# Substitutions in a minibinder against a bacterial HU protein

The target was a bacterial DNA-binding protein of the HU family.

Target sequence: MNKAELADALAERTNLPRKDSRAAVEALFDPETGLIAQALQRGEKVSLTGFGTFEVRERKARTARNPRTGMTIEVPATRAAAFRPGKGLKDGIARR

Starting binder sequence: SDEPDLEKLSIPQLRALLARMAREVRRLLREAPGSRRARRIAMRKGQRMMMTIWVLARKNEEEEERQ

Modelled complex:
Amino acid sequence: MNKAELADALAERTNLPRKDSRAAVEALFDPETGLIAQALQRGEKVSLTGFGTFEVRERKARTARNPRTGMTIEVPATRAAAFRPGKGLKDGIARR
Amino acid sequence: SDEPDLEKLSIPQLRALLARMAREVRRLLREAPGSRRARRIAMRKGQRMMMTIWVLARKNEEEEERQ
């Protein structure tokens, strides 16, 4: 399911006009202008009670081995977007 | 907070609220991108939008099951 399909599904589930459903999905989830993307770029979290939390996780600088060559390389510290599921979501999935 | 309980709102009220919040979030992020205050307001509204969507979808499904 992509962003456009999500907006269509949202309109069906809520009986919103399709224009309003697209506006809501864009406002929240657009990767360039959306609220979640912009919050994560600032290192802020977005929490949805019962569903989960969007956050940035930092990975420490480390050394690793190239499995093909065996050479040691330095891996710098990085930041990655992550989603931490809430209990309600996890429980619902486990019941299926 | 000072905001109304979403569970007490009717389906039409939830739709209107969601449409208004979507417009306000987009406006705040577009017109005041450097403002910390505008970003905090947009964040609160965005979180409330997500909760409003969840409540609205659930209430709409319950209404369809009664019909």

All structures and outcomes described here came from computed predictions, not from measurements of binding.

Variant 1. Together, A22→I, Q47→G, L56→M and N60→Q weakened the modelled interaction, so the starting design remained the incumbent, the best design so far. Binder A22 in helix 2 and Q47 in helix 3 had only grazed the target. Further along helix 3, L56 had rested on target T14, and N60 had hydrogen-bonded to target N15 and the R13 backbone. The variant could not be placed reliably, but the longer glutamine may have misaligned those bonds, and glycine may have loosened the helix.

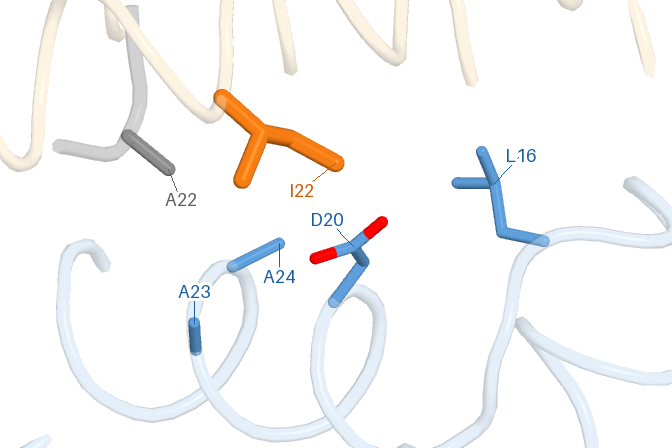
Binder A22→I near target L16, D20, A23 and A24, with the old side chain gray, the new one orange and target residues blue. In every panel, a dashed line is a polar contact in that particular model; the text goes by what most predictions agree on, which may be fewer bonds.

Variant 2. With R15→Q and V25→H in helix 2, the modelled interaction got weaker, and both were dropped. Binder R15 had lain against target loop residues N15 and L16, while V25 had brushed target A27. The new contacts were uncertain; glutamine, being shorter than arginine, may have covered the loop less well.

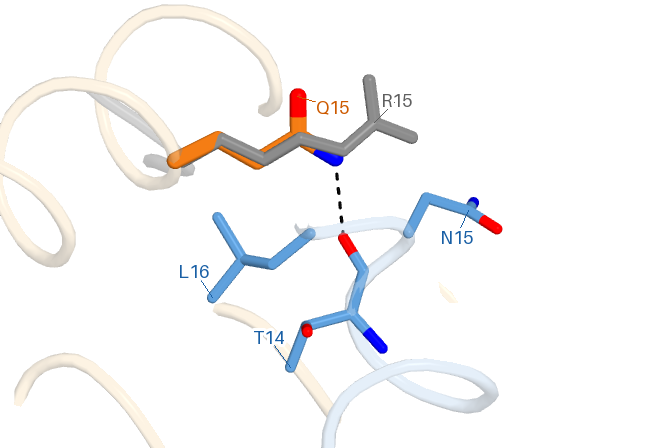
Binder R15→Q beside target T14, N15 and L16.

Variant 3. D5→E in helix 1 and M50→S in helix 3 strengthened the modelled interaction, giving a new incumbent. Binder position 5 had no lasting target contact before or after. M50 had touched target L28 and L48, and serine kept only L48. Elsewhere, binder A19 met target D20, L29 reached target Q38, and R26 formed a salt bridge with target E26. Replacing methionine may have let helix 2 settle differently, though neither substitution was tested alone.

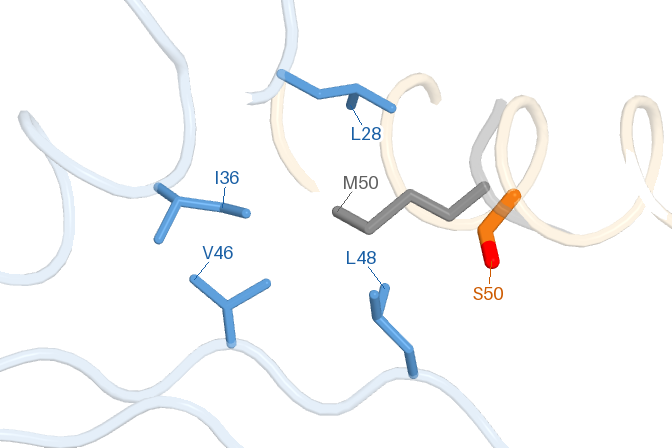
Binder M50→S among target L28, I36, V46 and L48.

Variant 4. The pair R15→E and N60→L made the modelled interaction much weaker and was discarded. In the incumbent, binder R15 hydrogen-bonded to the target backbone at T14 and N15, and binder N60 to target N15 and the R13 backbone. No dependable arrangement emerged for the variant. Neither a glutamate nor a leucine side chain normally donates hydrogen bonds, so both holds on this stretch were plausibly lost.

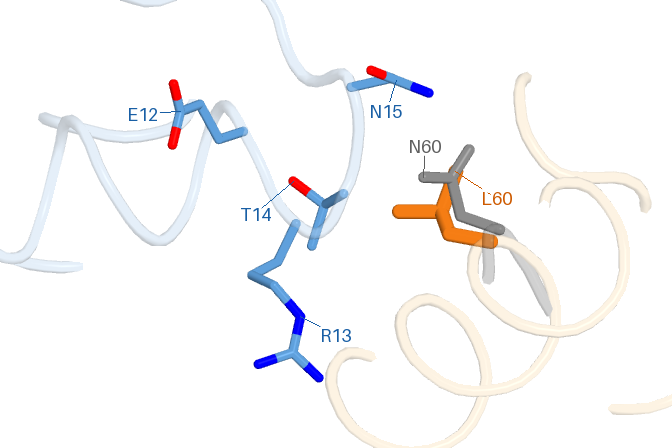
Binder N60→L, overlaid on the incumbent's pose, near target E12, R13, T14 and N15.

Variant 5. A much weaker modelled interaction followed R15→M and L18→H, leaving the incumbent in place. In helix 2, binder R15 had bonded to the target's T14–N15 backbone, and L18 had leaned on target A24. The variant's position was unresolved. Methionine lacks arginine's hydrogen-bond donors, and polar histidine may have suited the alanine surface less than leucine did.

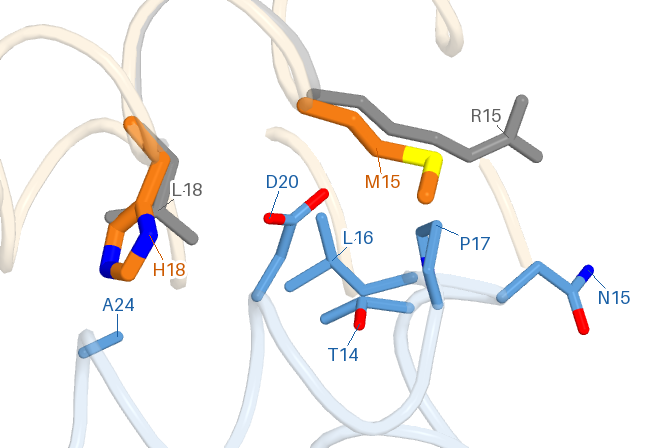
Binder R15→M and L18→H, superimposed on the incumbent's pose, with target T14, N15, L16, D20 and A24.

Variant 6. M43→I and E61→R, both in helix 3, greatly weakened the modelled interaction and were not kept. Binder M43 had sat against target strand residue V46, and E61 had skimmed target R13. No trustworthy complex was available to explain this, but branched isoleucine might have fitted less easily than flexible methionine, and the new arginine might have repelled target R13.

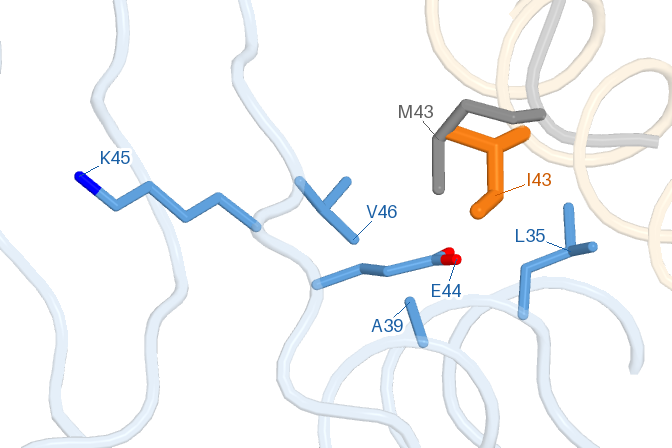
Binder M43→I near target L35, A39 and V46.

Variant 7. After L29→M in helix 2 and E64→D in helix 3, the modelled interaction was far weaker, and the incumbent stood. Binder L29 had nestled against target helix residues L35 and Q38, whereas E64 had scarcely reached target N15. The variant could not be located with confidence. Losing leucine's shape seemed the likelier cause, since hydrophobic side chains are not always interchangeable.

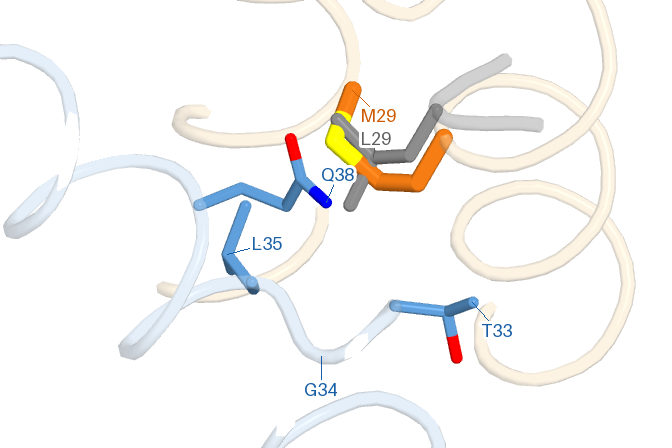
Binder L29→M beside target T33, G34, L35 and Q38.

Variant 8. Introducing L18→F and L29→F into helix 2 weakened the modelled interaction sharply, so both leucines stayed. Binder L18 had contacted target A24, and L29 had contacted target L35 and Q38. The prediction left the rings' contacts unclear, but they may have been too bulky and rigid to fit against the target's helices.

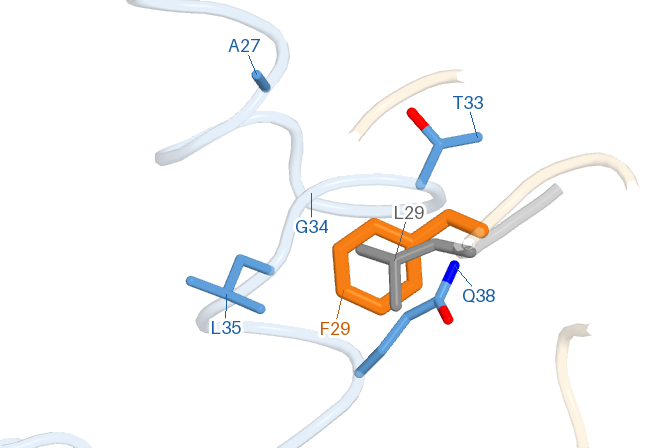
Binder L29→F, laid over the incumbent's pose, with target A27, T33, G34, L35 and Q38.

Variant 9. Combining R15→Q with Q47→E left the modelled interaction much weaker, and neither was retained. Both original side chains had hydrogen-bonded to the target backbone, R15 at T14 and N15, and Q47 at strand residue S47. No reliable placement was found. Glutamate resembles glutamine in shape but lacks its donor group, which may have compounded the loss of arginine.

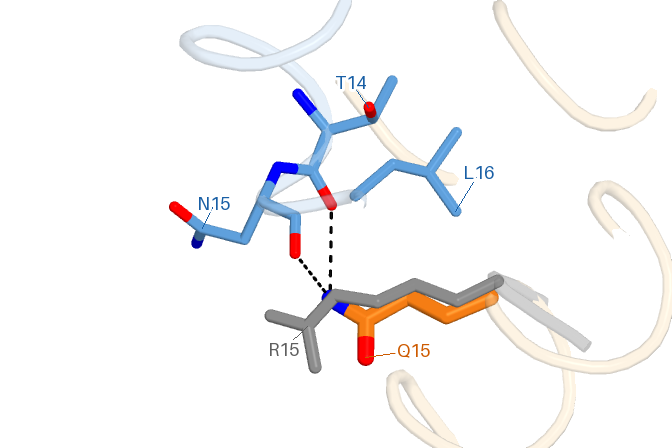
Binder R15→Q with target T14, N15 and L16.

Variant 10. The modelled interaction became far weaker with L29→A and E64→L, which were set aside. Binder E64 had been peripheral, near target N15, while L29 had pressed against target L35 and Q38. Although the variant's geometry was uncertain, alanine was probably too short to reach those partners.

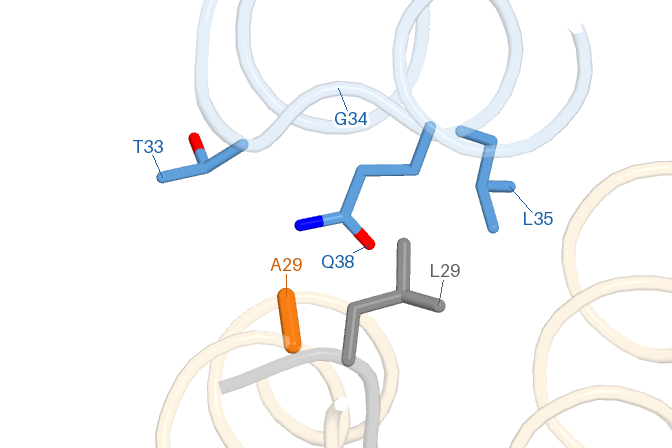
Binder L29→A near target T33, G34, L35 and Q38.

Variant 11. V25→A and M43→P produced a much weaker modelled interaction, and the incumbent was unchanged. Binder V25 had rested on target A27, and M43 on target V46. The prediction did not settle on a complex. Both substitutions removed hydrophobic surface, and proline, lacking a backbone NH, could also have distorted helix 3.

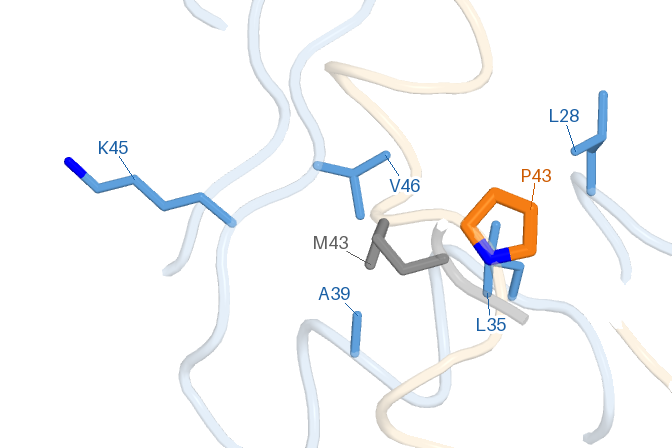
Binder M43→P, overlaid on the incumbent's pose, near target L28, L35, A39 and V46.

Variant 12. With S50→W and W54→M in helix 3, the modelled interaction got much stronger, and this variant became the incumbent. Binder S50 had touched only target L48. Tryptophan kept that contact, reached target F51 and hydrogen-bonded to the target's T49 backbone. Binder M51 also came to rest on target T49, which M54 brushed, whereas W54 had lacked a steady partner. Tryptophan's broad ring and NH donor plausibly suited hydrophobic strand residues beside an accessible backbone, although M54 may have contributed too.

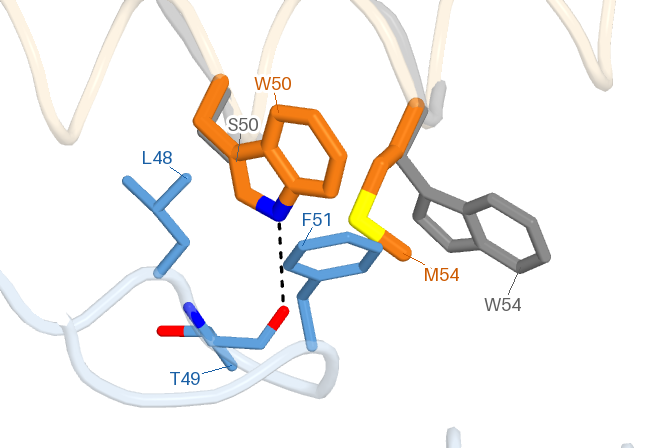
Binder S50→W and W54→M with target L48, T49 and F51.

Variant 13. P4→A, I11→L, R36→P and E64→A made the modelled interaction stronger, and all were carried forward. These positions, spread over the three binder helices, had no persistent target contact before or after. Binder R15 even lost its hydrogen bond to the target's N15 backbone, so the contacts did not explain the gain.

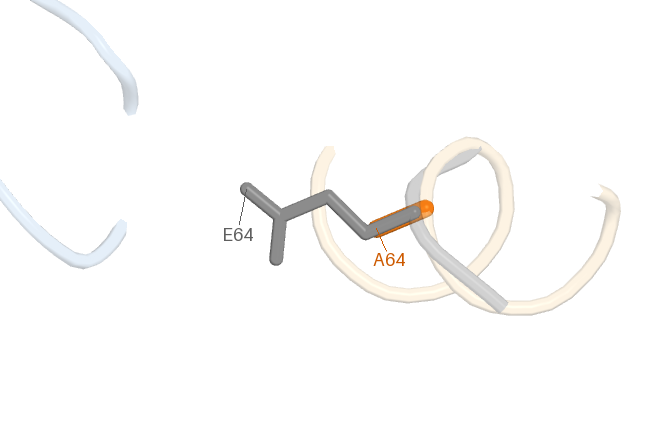
Binder E64→A, with no target residue close enough to be drawn.

Variant 14. The helix 3 substitutions G46→N and L56→M weakened the modelled interaction greatly and were dropped. Binder G46 had lightly touched target L28 and L35, and L56 had lain against target T14. The new contacts could not be assigned, but asparagine may have crowded a polar group against the target leucines, where glycine had left room.

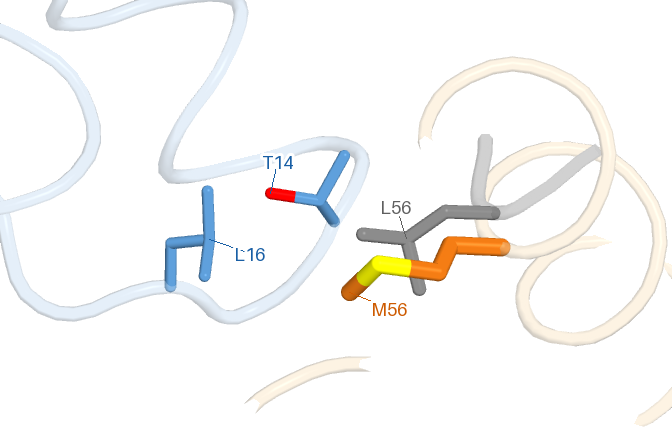
Binder L56→M beside target T14 and L16.

Variant 15. A far weaker modelled interaction resulted from L29→V, R39→K, M43→R and E61→D, so the incumbent held. Binder position 29 traded target L35 and Q38 for T33, position 43 lost target V46, and K39 still faced the like charge of target R42. Binder R26 also slipped off target A27, and I53 off target L10. Binder D61 gained a salt bridge to target R13, while V25 and L56 settled against target L35 and L16, respectively. These gains apparently could not repay the lost hydrophobic packing.

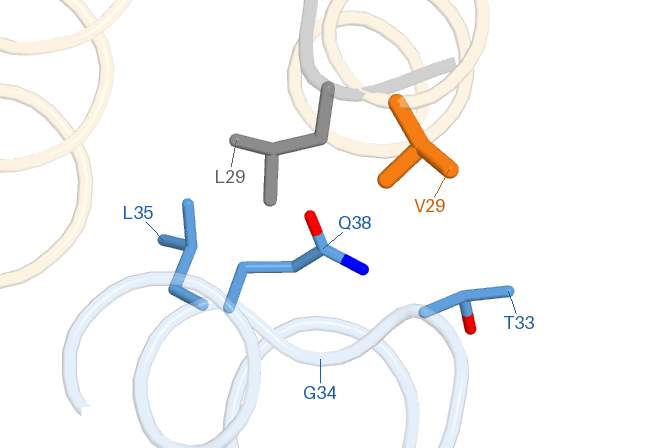
Binder L29→V with target T33, G34, L35 and Q38.

Variant 16. V25→E with W50→M left the modelled interaction much weaker, and neither was adopted. Binder V25 had grazed target A27 and L35, while W50 had engaged target L48, F51 and the T49 backbone. No credible placement emerged. Methionine offered neither the ring nor the donor, and glutamate brought charge to a nonpolar surface; either could have been responsible.

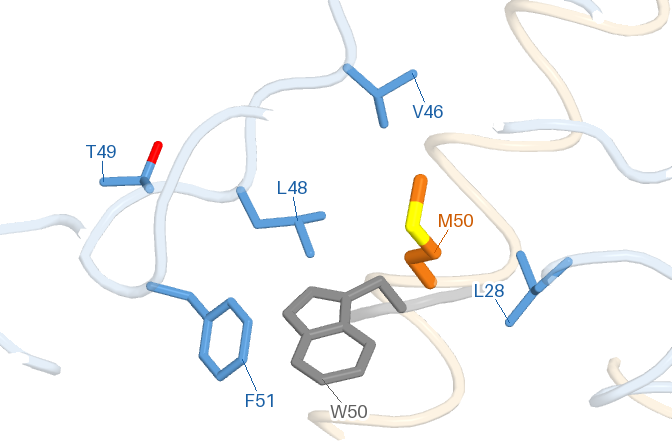
Binder W50→M among target L28, V46, L48, T49 and F51.

Variant 17. The modelled interaction got far weaker with A22→M and N60→V, and the incumbent was retained. Binder M22 kept alanine's contacts with target A23 and A24 and added D20. Binder V60 still touched target T14 but lost the bond to the R13 backbone. Although binder M43 gained target L35 and L56 gained target L16, binder L18, A19 and I53 lost target A24, D20 and L10, respectively. The larger residue may have pushed its neighbours away as the polar anchor disappeared.

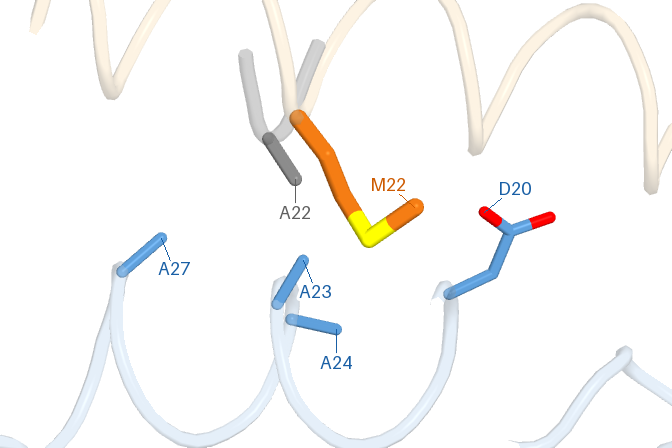
Binder A22→M near target D20, A23, A24 and A27.

The best design overall was variant 13, whose modelled interaction was much stronger than the starting design's and whose interface was confidently predicted. It carried P4→A, D5→E, I11→L, R36→P, M50→W (by way of serine), W54→M and E64→A.

Final binder sequence: SDEAELEKLSLPQLRALLARMAREVRRLLREAPGSPRARRIAMRKGQRMWMTIMVLARKNEEEAERQ

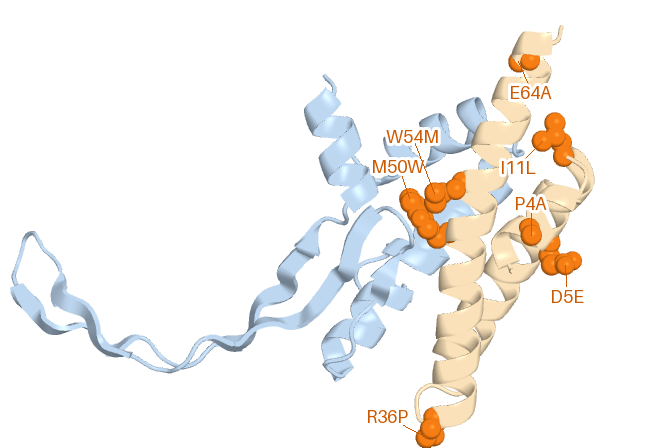
The whole final complex, with the target pale blue, the binder pale orange and side chains that differ from the start as orange spheres.

For this target, the predictions favored a fitted hydrophobic face on binder helices 2 and 3. Tryptophan at binder position 50 covered target L48 and F51 and bonded to the T49 backbone. Leucines suited binder positions 18, against target L16 and A24, and 29, against target L35 and Q38. Binder M43, M49, M51, I53 and L56 extended that face, with small residues at 22 and 46. Around it, the predictions favored hydrogen-bond donors able to reach the target backbone: binder R15, Q47 and N60, at target T14, S47 and R13, respectively. Binder R26 added a salt bridge to target E26.

The predictions disfavored variants that replaced those donors, changed binder L29 or M43, enlarged A22 or G46, or put polar groups at 18 or 25. Because substitutions always came in groups, each of these preferences remained an inference.